# Side-chain changes in a nanobody against a DUF1488 family protein

An arginine projects from a helix of the target, a DUF1488 family protein, placing a positive charge beside two glutamates. A second helix adds a less polar surface of threonine, alanine and leucine. The starting binder, a nanobody (VHH), spans both helices with its three CDR loops and part of its framework.

Target sequence: MNIYRHTFTAVCPNDAEVIVYSLEIRSPQMILVEHIKTATALIKEGYQEQIADELAERFGGDQVIKAVHQGVEIETVRLSG

Starting nanobody: QVQLVESGGGLVQPGGSLRLSCVASGFTFSTYSHLYMGWFRQAPGKEREGLSQISVRSDGLTSYSDSVKGRFTISRDNAKNTVYLQMNSLKPEDTAVYYCVAEIRTSGGNYLYWGQGTQVTVSS

This is the structural model for those sequences.
């Protein structure tokens, strides 16, 4: 079991604010660090729930993303089961 | 063996257009439900910049960086195993090596593949 942590940014579709996301992936399968960096660099825009769904699809495992939206901290959890 | 081969780069005047192609071999787009294709670029002395992505899923969702939004369009032709980047209204700051990338998730693992890159030069 590996735990991967990475920070990336994406634009909020609603107000065009650049949001900083903190990603944690807990995966029993090995994931290349380059793959995490590359995929998150291509996620340019989205609502936090959509970004969470996209990352869950791309990598699987148990995932948490955190970000602050207009002063409100939101933690979004996706569990593989 | 998976390979990505870019083509369509070259020298163009400001305001011009180019269409980049990325032909995949060693897999077919229709085989994988978890396939993303994307474009990056790297200018001399700069970090590699993500530009656009397209999901191979039926919804075909796309995204674009602010620096290219409205000027560049990513598209796919699953029958030709090809992804395109249509580049319009080119500016000198678009001068870079452009790379295609493929992201594949399977039951056996997660895979990332890069093309060799194609040079785009925008100069009068």
């Amino acid at each position: 079991m590996n735990i991967y942590r990475h920070t990336f940014t994406a634009v909020c579709p609603n107000d065009a604010e650049v949001i900083v996301y903190s990603l944690e992936i807990r995966s029993p399968q090995m994931i290349l660090v380059e793959h995490i960096k590359t995929a998150t660099a291509l996620i340019k825009e989205g609502y936090q729930e959509q970004i969470a769904d996209e990352l869950a699809e791309r990598f699987g495992g148990d995932q948490v993303i955190k970000a602050v939206h207009q002063g409100v901290e939101i933690e979004t959890v996706r569990l593989s089961g | 063996q998976v390979q990505l081969v870019e083509s369509g780069g070259g020298l163009v005047q400001p305001g011009g257009s180019l269409r980049l192609s990325c032909v995949a071999s060693g897999f077919t787009f229709s085989t994988y439900s978890h396939l993303y294709m994307g474009w990056f670029r790297q200018a001399p002395g700069k970090e590699r910049e993500g530009l656009s992505q397209i999901s191979v899923r039926s919804d075909g969702l796309t995204s674009y960086s602010d620096s290219v939004k409205g000027r560049f369009t990513i598209s796919r032709d699953n029958a030709k195993n090809t992804v395109y980047l249509q580049m319009n209204s080119l500016k000198p700051e678009d001068t870079a090596v452009y790379y295609c990338v493929a992201e594949i998730r399977t039951s056996g693992g997660n895979y990332l593949y890069w093309g060799q890159g194609t040079q785009v030069t925008v100069s009068s």

All structures and binding effects described here are computed rather than measured. Residues are numbered sequentially along each chain, not by an antibody convention. Each variant is built on and compared with the template, the best design up to that point.

1. The first variant carries Y36F+G109S. In the binder, Tyr36 of CDR1 rests against target Glu54 and Arg58 and hydrogen-bonds to Glu57, while Gly109 of CDR3 grazes target Gln29. The resulting complex is likely tighter than the starting one, and the variant becomes the template. Phe36 lies against the same residues without the hydrogen bond, and Ser109 remains marginal. The tyrosine hydroxyl thus seems dispensable, but the contacts do not explain the gain.

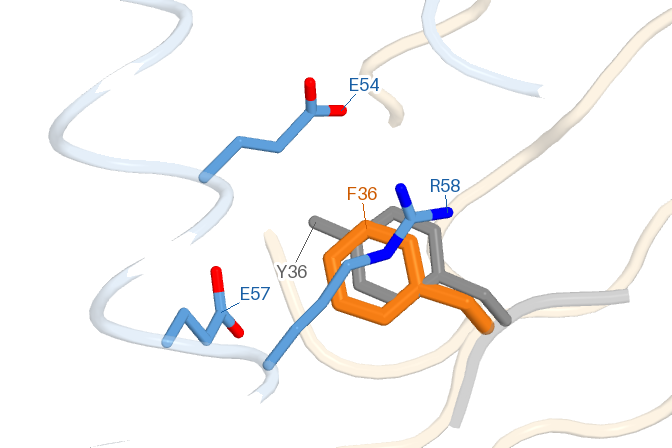
Y36F is shown with the old side chain in gray, the new one in orange, and target Glu54, Glu57 and Arg58 in blue. Each close-up shows one of several predicted models, with close polar atoms joined by dashes; only those that persist from model to model count as bonds in the text.

2. F36Y+E103M restores the tyrosine and replaces binder Glu103, a CDR3 residue that touches target His35 and Ala39 and forms a salt bridge with Arg58. With these changes, binding is likely to be better, and both are carried forward. Tyr36 regains its bond to Glu57. Met103 gives up the salt bridge but extends its packing to target Thr38 and Leu42. Nearby, binder Val101 meets Thr38, and binder Asn110 hydrogen-bonds to His35 as Leu112 leaves it. A flexible, nonpolar chain plausibly suits this helix face better than a carboxylate, although the methionine is not tested alone.

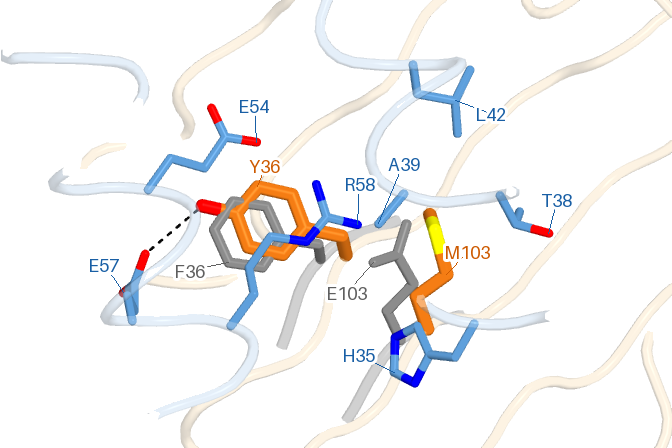
F36Y+E103M is shown with target His35, Thr38, Ala39, Leu42, Glu54, Glu57 and Arg58.

3. H34R+Q53L alters binder His34, which leans on target Glu57, and Gln53 of CDR2, which touches target Leu42 and hydrogen-bonds to Glu54 and Arg58. Predicted affinity declines steeply, and the template stands. The variant cannot be placed reliably on the target. Leucine cannot make glutamine's hydrogen bonds, which is one possible cause, but the arginine may also contribute.

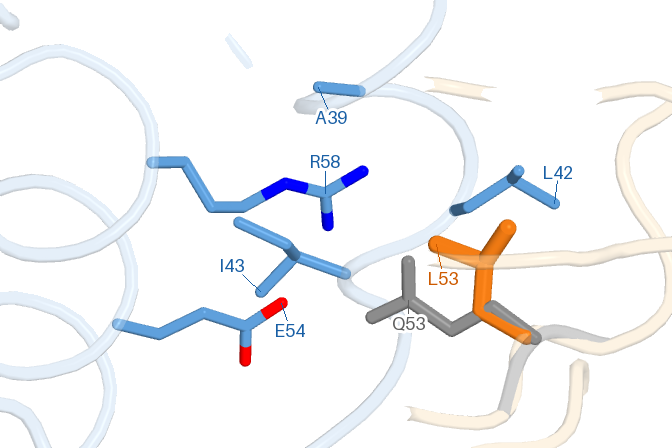
Q53L is overlaid on the template's pose, near target Leu42, Glu54 and Arg58.

4. Y36D+V101L replaces binder Tyr36, which contacts target Glu54, Glu57 and Arg58, and binder Val101, which touches Thr38. Engineered into the template, the pair is predicted to loosen binding greatly and is not kept. Asp36 forms a salt bridge with Arg58 but loses contact with the glutamates. Leu101 moves to target Leu42, Met103 slips off Thr38, and the bond from Asn110 to target His35 disappears. A new salt bridge may be poor compensation for a lost ring, especially when it brings an acid near other acids, though the rearranged CDR3 contacts could matter as much.

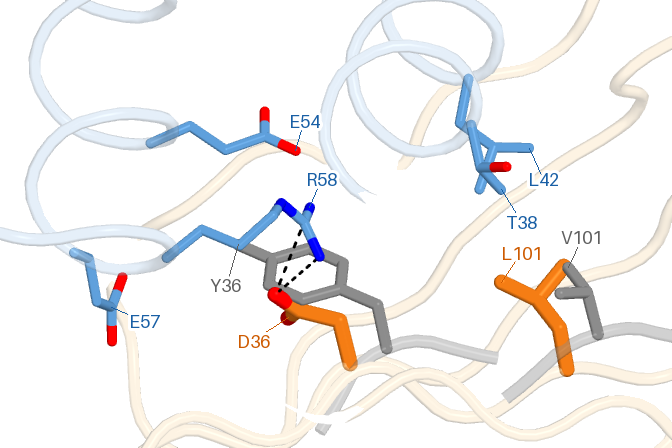
Y36D+V101L is shown with target Thr38, Leu42, Glu54, Glu57 and Arg58.

5. Q53L+G108S removes the binder amide that links target Glu54 and Arg58 and adds a side chain at Gly108, which brushes target Gln29. This variant is expected to associate far less readily than the template, which is retained. No dependable model of the complex emerges. Because variant 3 shares Q53L, suspicion falls on the leucine, although neither variant isolates it.

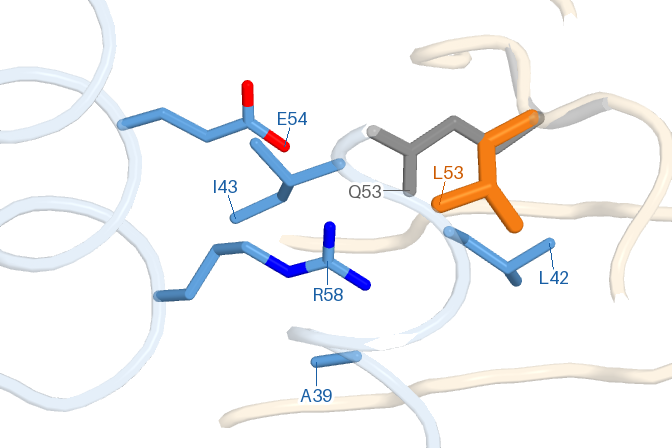
Q53L is laid onto the template's pose beside target Ala39, Leu42, Ile43, Glu54 and Arg58.

6. Next under evaluation is R105D+G108S. Binder Arg105, in CDR3, hydrogen-bonds to the backbone of target Glu57 and lies along Arg58 and Phe59, while Gly108 skims Gln29. The result is predicted to be a much looser binder and is set aside. Its position on the target is unresolved. Backbone carbonyls at the end of a helix generally welcome a positive hydrogen-bond donor, so a short, negative aspartate is probably a poor match.

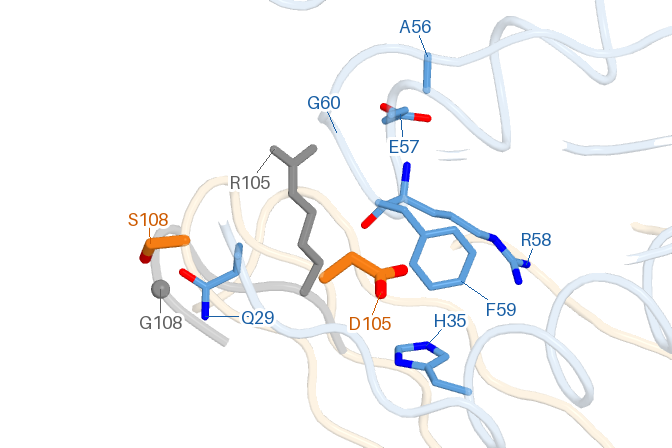
R105D+G108S is shown with target Gln29, Glu57, Arg58 and Phe59.

7. G108Y alone puts a large ring in place of the binder glycine at the fringe of target Gln29. The complex is likely about as tight as before, and the template keeps its glycine. Tyr108 also makes only glancing contact with Gln29, which suggests that this position has room for bulk but little to grip.

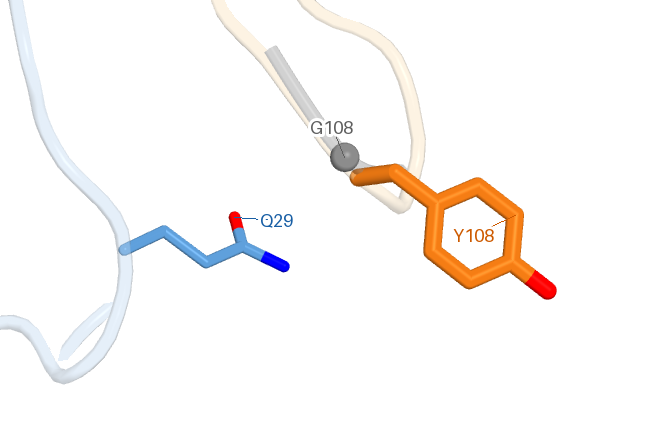
G108Y is shown beside target Gln29.

8. Q53W+N110P changes binder Gln53, set among target Leu42, Glu54 and Arg58, and binder Asn110, which hydrogen-bonds to His35 and touches Phe59. If these changes are made, binding is likely to be far poorer, so neither is adopted. There is no trustworthy bound structure to inspect. Tryptophan may crowd the space between the helices, while proline removes a bonding side chain and could distort CDR3.

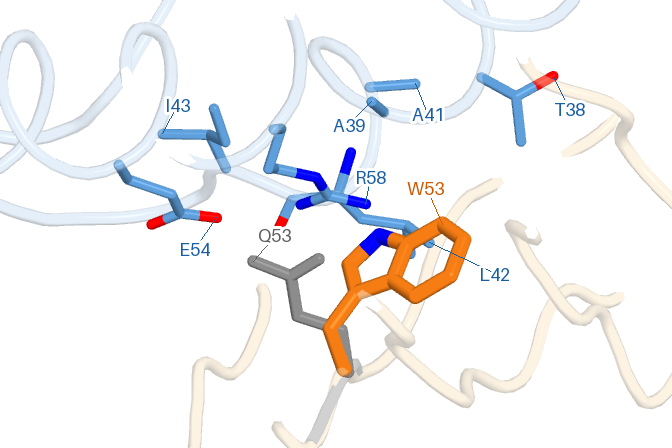
Q53W is overlaid on the template's pose among target Thr38, Leu42, Glu54 and Arg58.

9. Q53L+R105K exchanges the binder glutamine that bonds to target Glu54 and Arg58, along with the arginine that reaches the backbone of target Glu57. Computed affinity falls far below that of the template, which stays. The binding geometry is uncertain. Lysine preserves the charge, though not arginine's flat bonding group, but the presence of Q53L prevents a separate verdict on it.

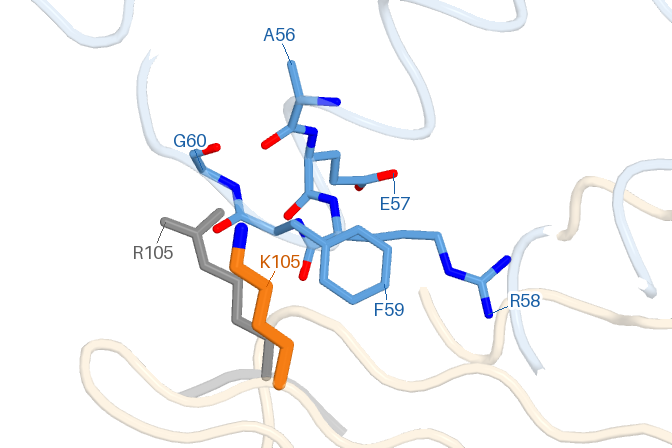
R105K is laid onto the template's pose beside target Ala56 through Gly60.

10. H34Y+R105I replaces two binder residues that meet target Glu57: His34 rests against it, and Arg105 bonds to its backbone while touching Arg58 and Phe59. Introduced into the template, these changes are expected to weaken binding severely and are dropped. The model settles on no convincing arrangement. Isoleucine offers neither charge nor a side-chain donor, so the loss may reflect a need for arginine, though every change at 105 has come with another.

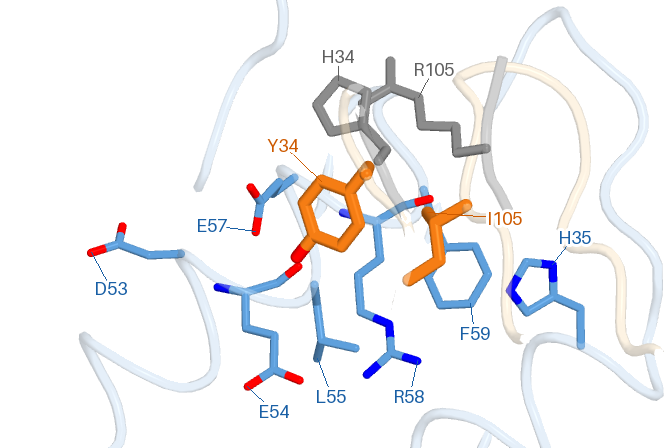
H34Y+R105I is overlaid on the template's pose near target Glu54, Glu57, Arg58 and Phe59.

11. L61R changes binder Leu61, a CDR2 residue with no lasting contact with the target. The variant is predicted to associate more readily and becomes the template. Arg61 forms a salt bridge with target Glu57, which already pairs with binder Arg57. Since this change is made alone, the gain belongs to it. The likely reason is that a long, positive side chain reaches an acid that leucine could not use, without sacrificing an existing contact.

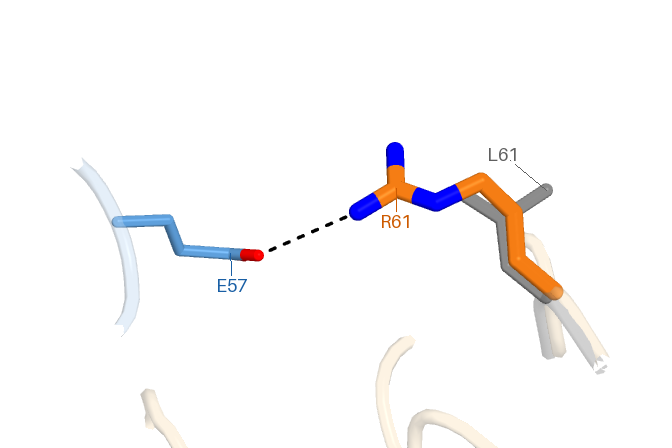
L61R is shown with target Glu57.

12. The pair evaluated next is Q53Y+M103N. In the new template, binder Gln53 hydrogen-bonds to the backbone of target Leu42 as well as to Glu54 and Arg58, and Met103 covers target His35, Thr38, Ala39 and Leu42. The variant is modelled as a far looser binder and is discarded. It cannot be positioned with confidence. Tyrosine may be too bulky for glutamine's place, and asparagine too short and polar for methionine's.

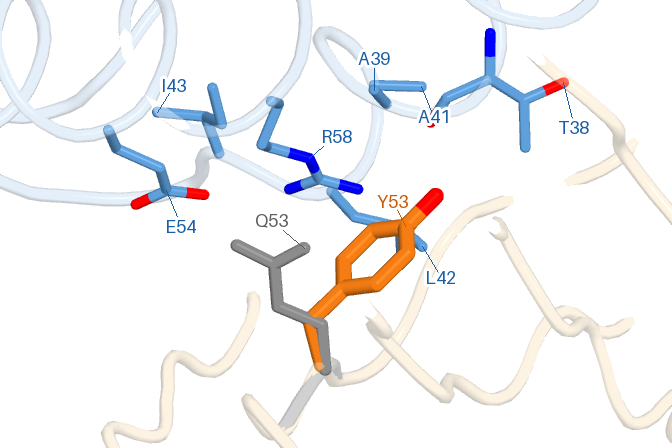
Q53Y is laid onto the template's pose among target Thr38, Leu42, Glu54 and Arg58.

13. Q53L+M103F puts nonpolar side chains at the same binder positions, where glutamine bonds to both target helices and methionine lies across His35 to Leu42. The complex is likely much looser, and the template is unchanged. The nanobody shifts on the target, with Leu53 settling on Thr38, Ala39 and Leu42, and Phe103 on Glu34 and His35. Binder Asp66 gains a salt bridge to target Lys44, but binder Phe40 loses Ala41 and Leu42, and Tyr36 loses Glu54. The new contacts apparently cannot repay the lost hydrogen bonds and framework packing.

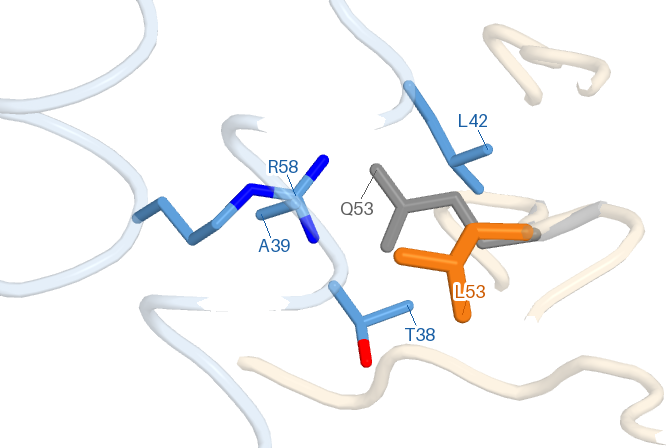
Q53L is shown with the template laid onto the variant's pose, near target Thr38, Ala39, Leu42 and Arg58.

14. H34Y+Q53Y substitutes tyrosine for binder His34, beside target Glu57, and for Gln53, bonded to target Leu42, Glu54 and Arg58. With this pair, binding is likely to be poorer, and the template stands. Tyr34 still rests on Glu57. Tyr53 touches Leu42 and hydrogen-bonds to Glu54, but the bond to Arg58 is gone, and neither it nor binder Ser63 bonds to the Leu42 backbone. The hydroxyl seems to replace only part of what the amide does.

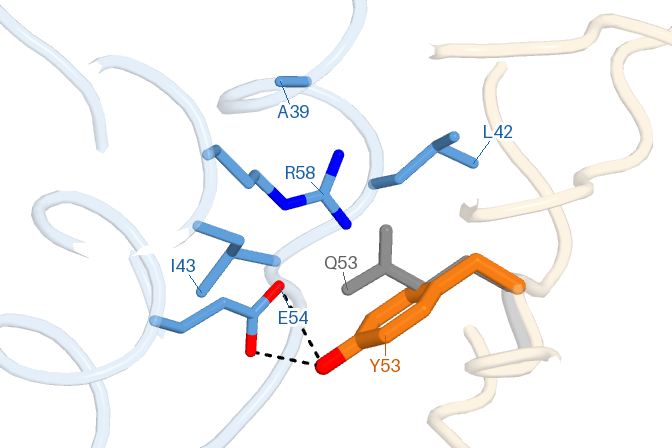
Q53Y is shown with target Ala39, Leu42, Ile43, Glu54 and Arg58.

15. R57H+M103H replaces binder Arg57, the salt-bridge partner of target Glu57, and binder Met103, which spans His35, Thr38, Ala39 and Leu42. Predicted affinity declines, so neither change is kept. His57 has no stable hold on the target. His103 touches His35 and hydrogen-bonds to target Arg58 but leaves the rest of methionine's patch, and binder Leu112 loses Thr38. Either the missing charge pair or the reduced packing could be responsible.

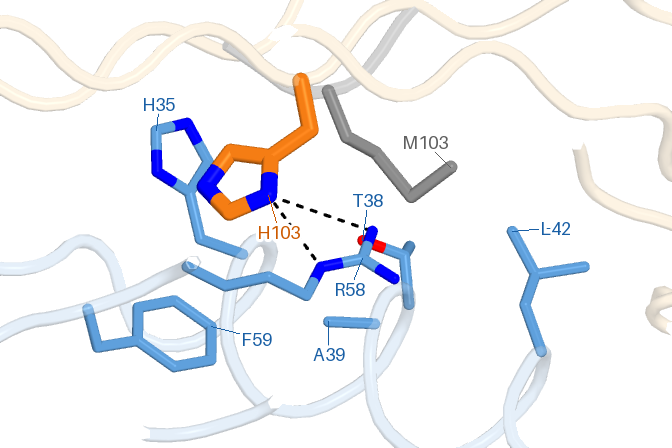
M103H is shown with target His35, Thr38, Ala39, Leu42, Arg58 and Phe59.

16. Q53F alone changes the binder glutamine that hydrogen-bonds to target Glu54, Arg58 and the Leu42 backbone. Built into the template, it is predicted to loosen binding sharply and is rejected. Phe53 presses against Leu42 and Glu54 without hydrogen bonds, binder Tyr36 loses Glu54, and Ser63 loses its bond to Leu42. Here the cost can be assigned to position 53. The milder decline in variant 14, where tyrosine keeps a bond to Glu54, supports the inference that this site needs polar partners.

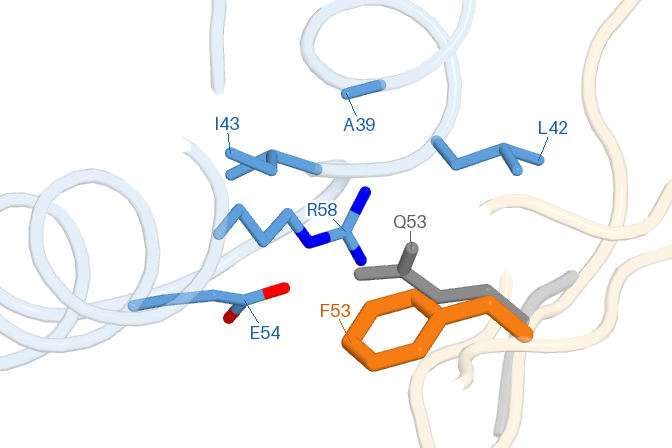
Q53F is shown with target Ala39, Leu42, Ile43, Glu54 and Arg58.

17. M103H+G108L alters binder Met103, on the target helix face from His35 to Leu42, and Gly108, which scarcely reaches target Gln29. The variant is expected to associate much less readily and is not carried forward. His103 contacts His35, Thr38 and Ala39 and hydrogen-bonds to Thr38 and Arg58, while the Leu108 backbone bonds to Gln29. However, position 103 no longer reaches Leu42, and binder Leu112 loses Thr38. Both losses also occur in variant 15, suggesting that packing outweighs added hydrogen bonds here, although the contacts do not explain why this decline is larger.

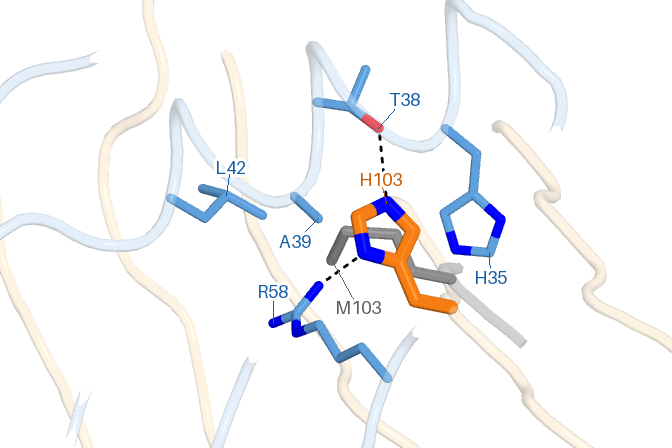
M103H is shown with target His35, Thr38, Ala39, Leu42 and Arg58.

The best design overall is variant 11, which differs from the start by L61R+E103M+G109S. It is predicted to bind far better than the starting nanobody, with moderate confidence in the modelled interface.

Final nanobody: QVQLVESGGGLVQPGGSLRLSCVASGFTFSTYSHLYMGWFRQAPGKEREGLSQISVRSDGRTSYSDSVKGRFTISRDNAKNTVYLQMNSLKPEDTAVYYCVAMIRTSGSNYLYWGQGTQVTVSS

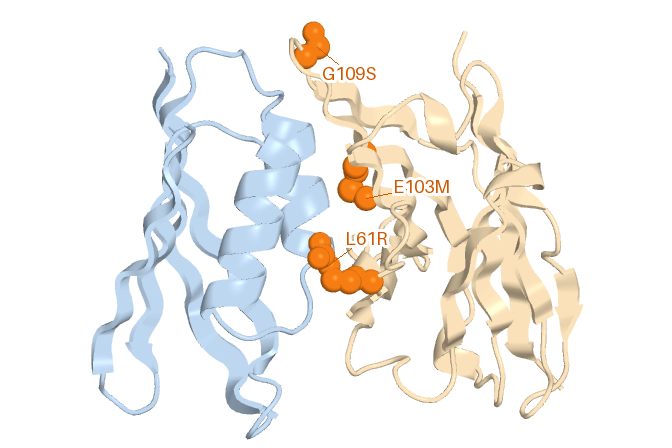
The whole final complex is shown with the target in pale blue, the binder in pale orange, and the side chains of L61R+E103M+G109S as orange spheres.

Against this target, the predictions favor a binder that meets each helix with its own chemistry. Between the helices they favor glutamine at binder position 53, whose amide can donate a hydrogen bond to target Glu54 and accept one from Arg58. Around target Glu57 they favor long, positive side chains: Arg61 on direct evidence, and Arg57 and Arg105 on the weaker evidence of paired changes. An aromatic ring at binder position 36, either tyrosine or phenylalanine, covers the same charged helix.

On the target face formed by His35, Thr38, Ala39 and Leu42, the favored designs carry a flexible, nonpolar methionine at 103, with binder Phe40, Val101, Leu112 and Trp114 packing alongside and Asn110 bonding to His35. Binder positions 108 and 109 lie at the margin. The predictions argue against leucine or aromatic residues at 53 and, less directly, against an acid at 36, rings or short polar side chains at 103, and removal of the interface arginines. An added salt bridge or hydrogen bond appears most useful when the surrounding packing stays intact.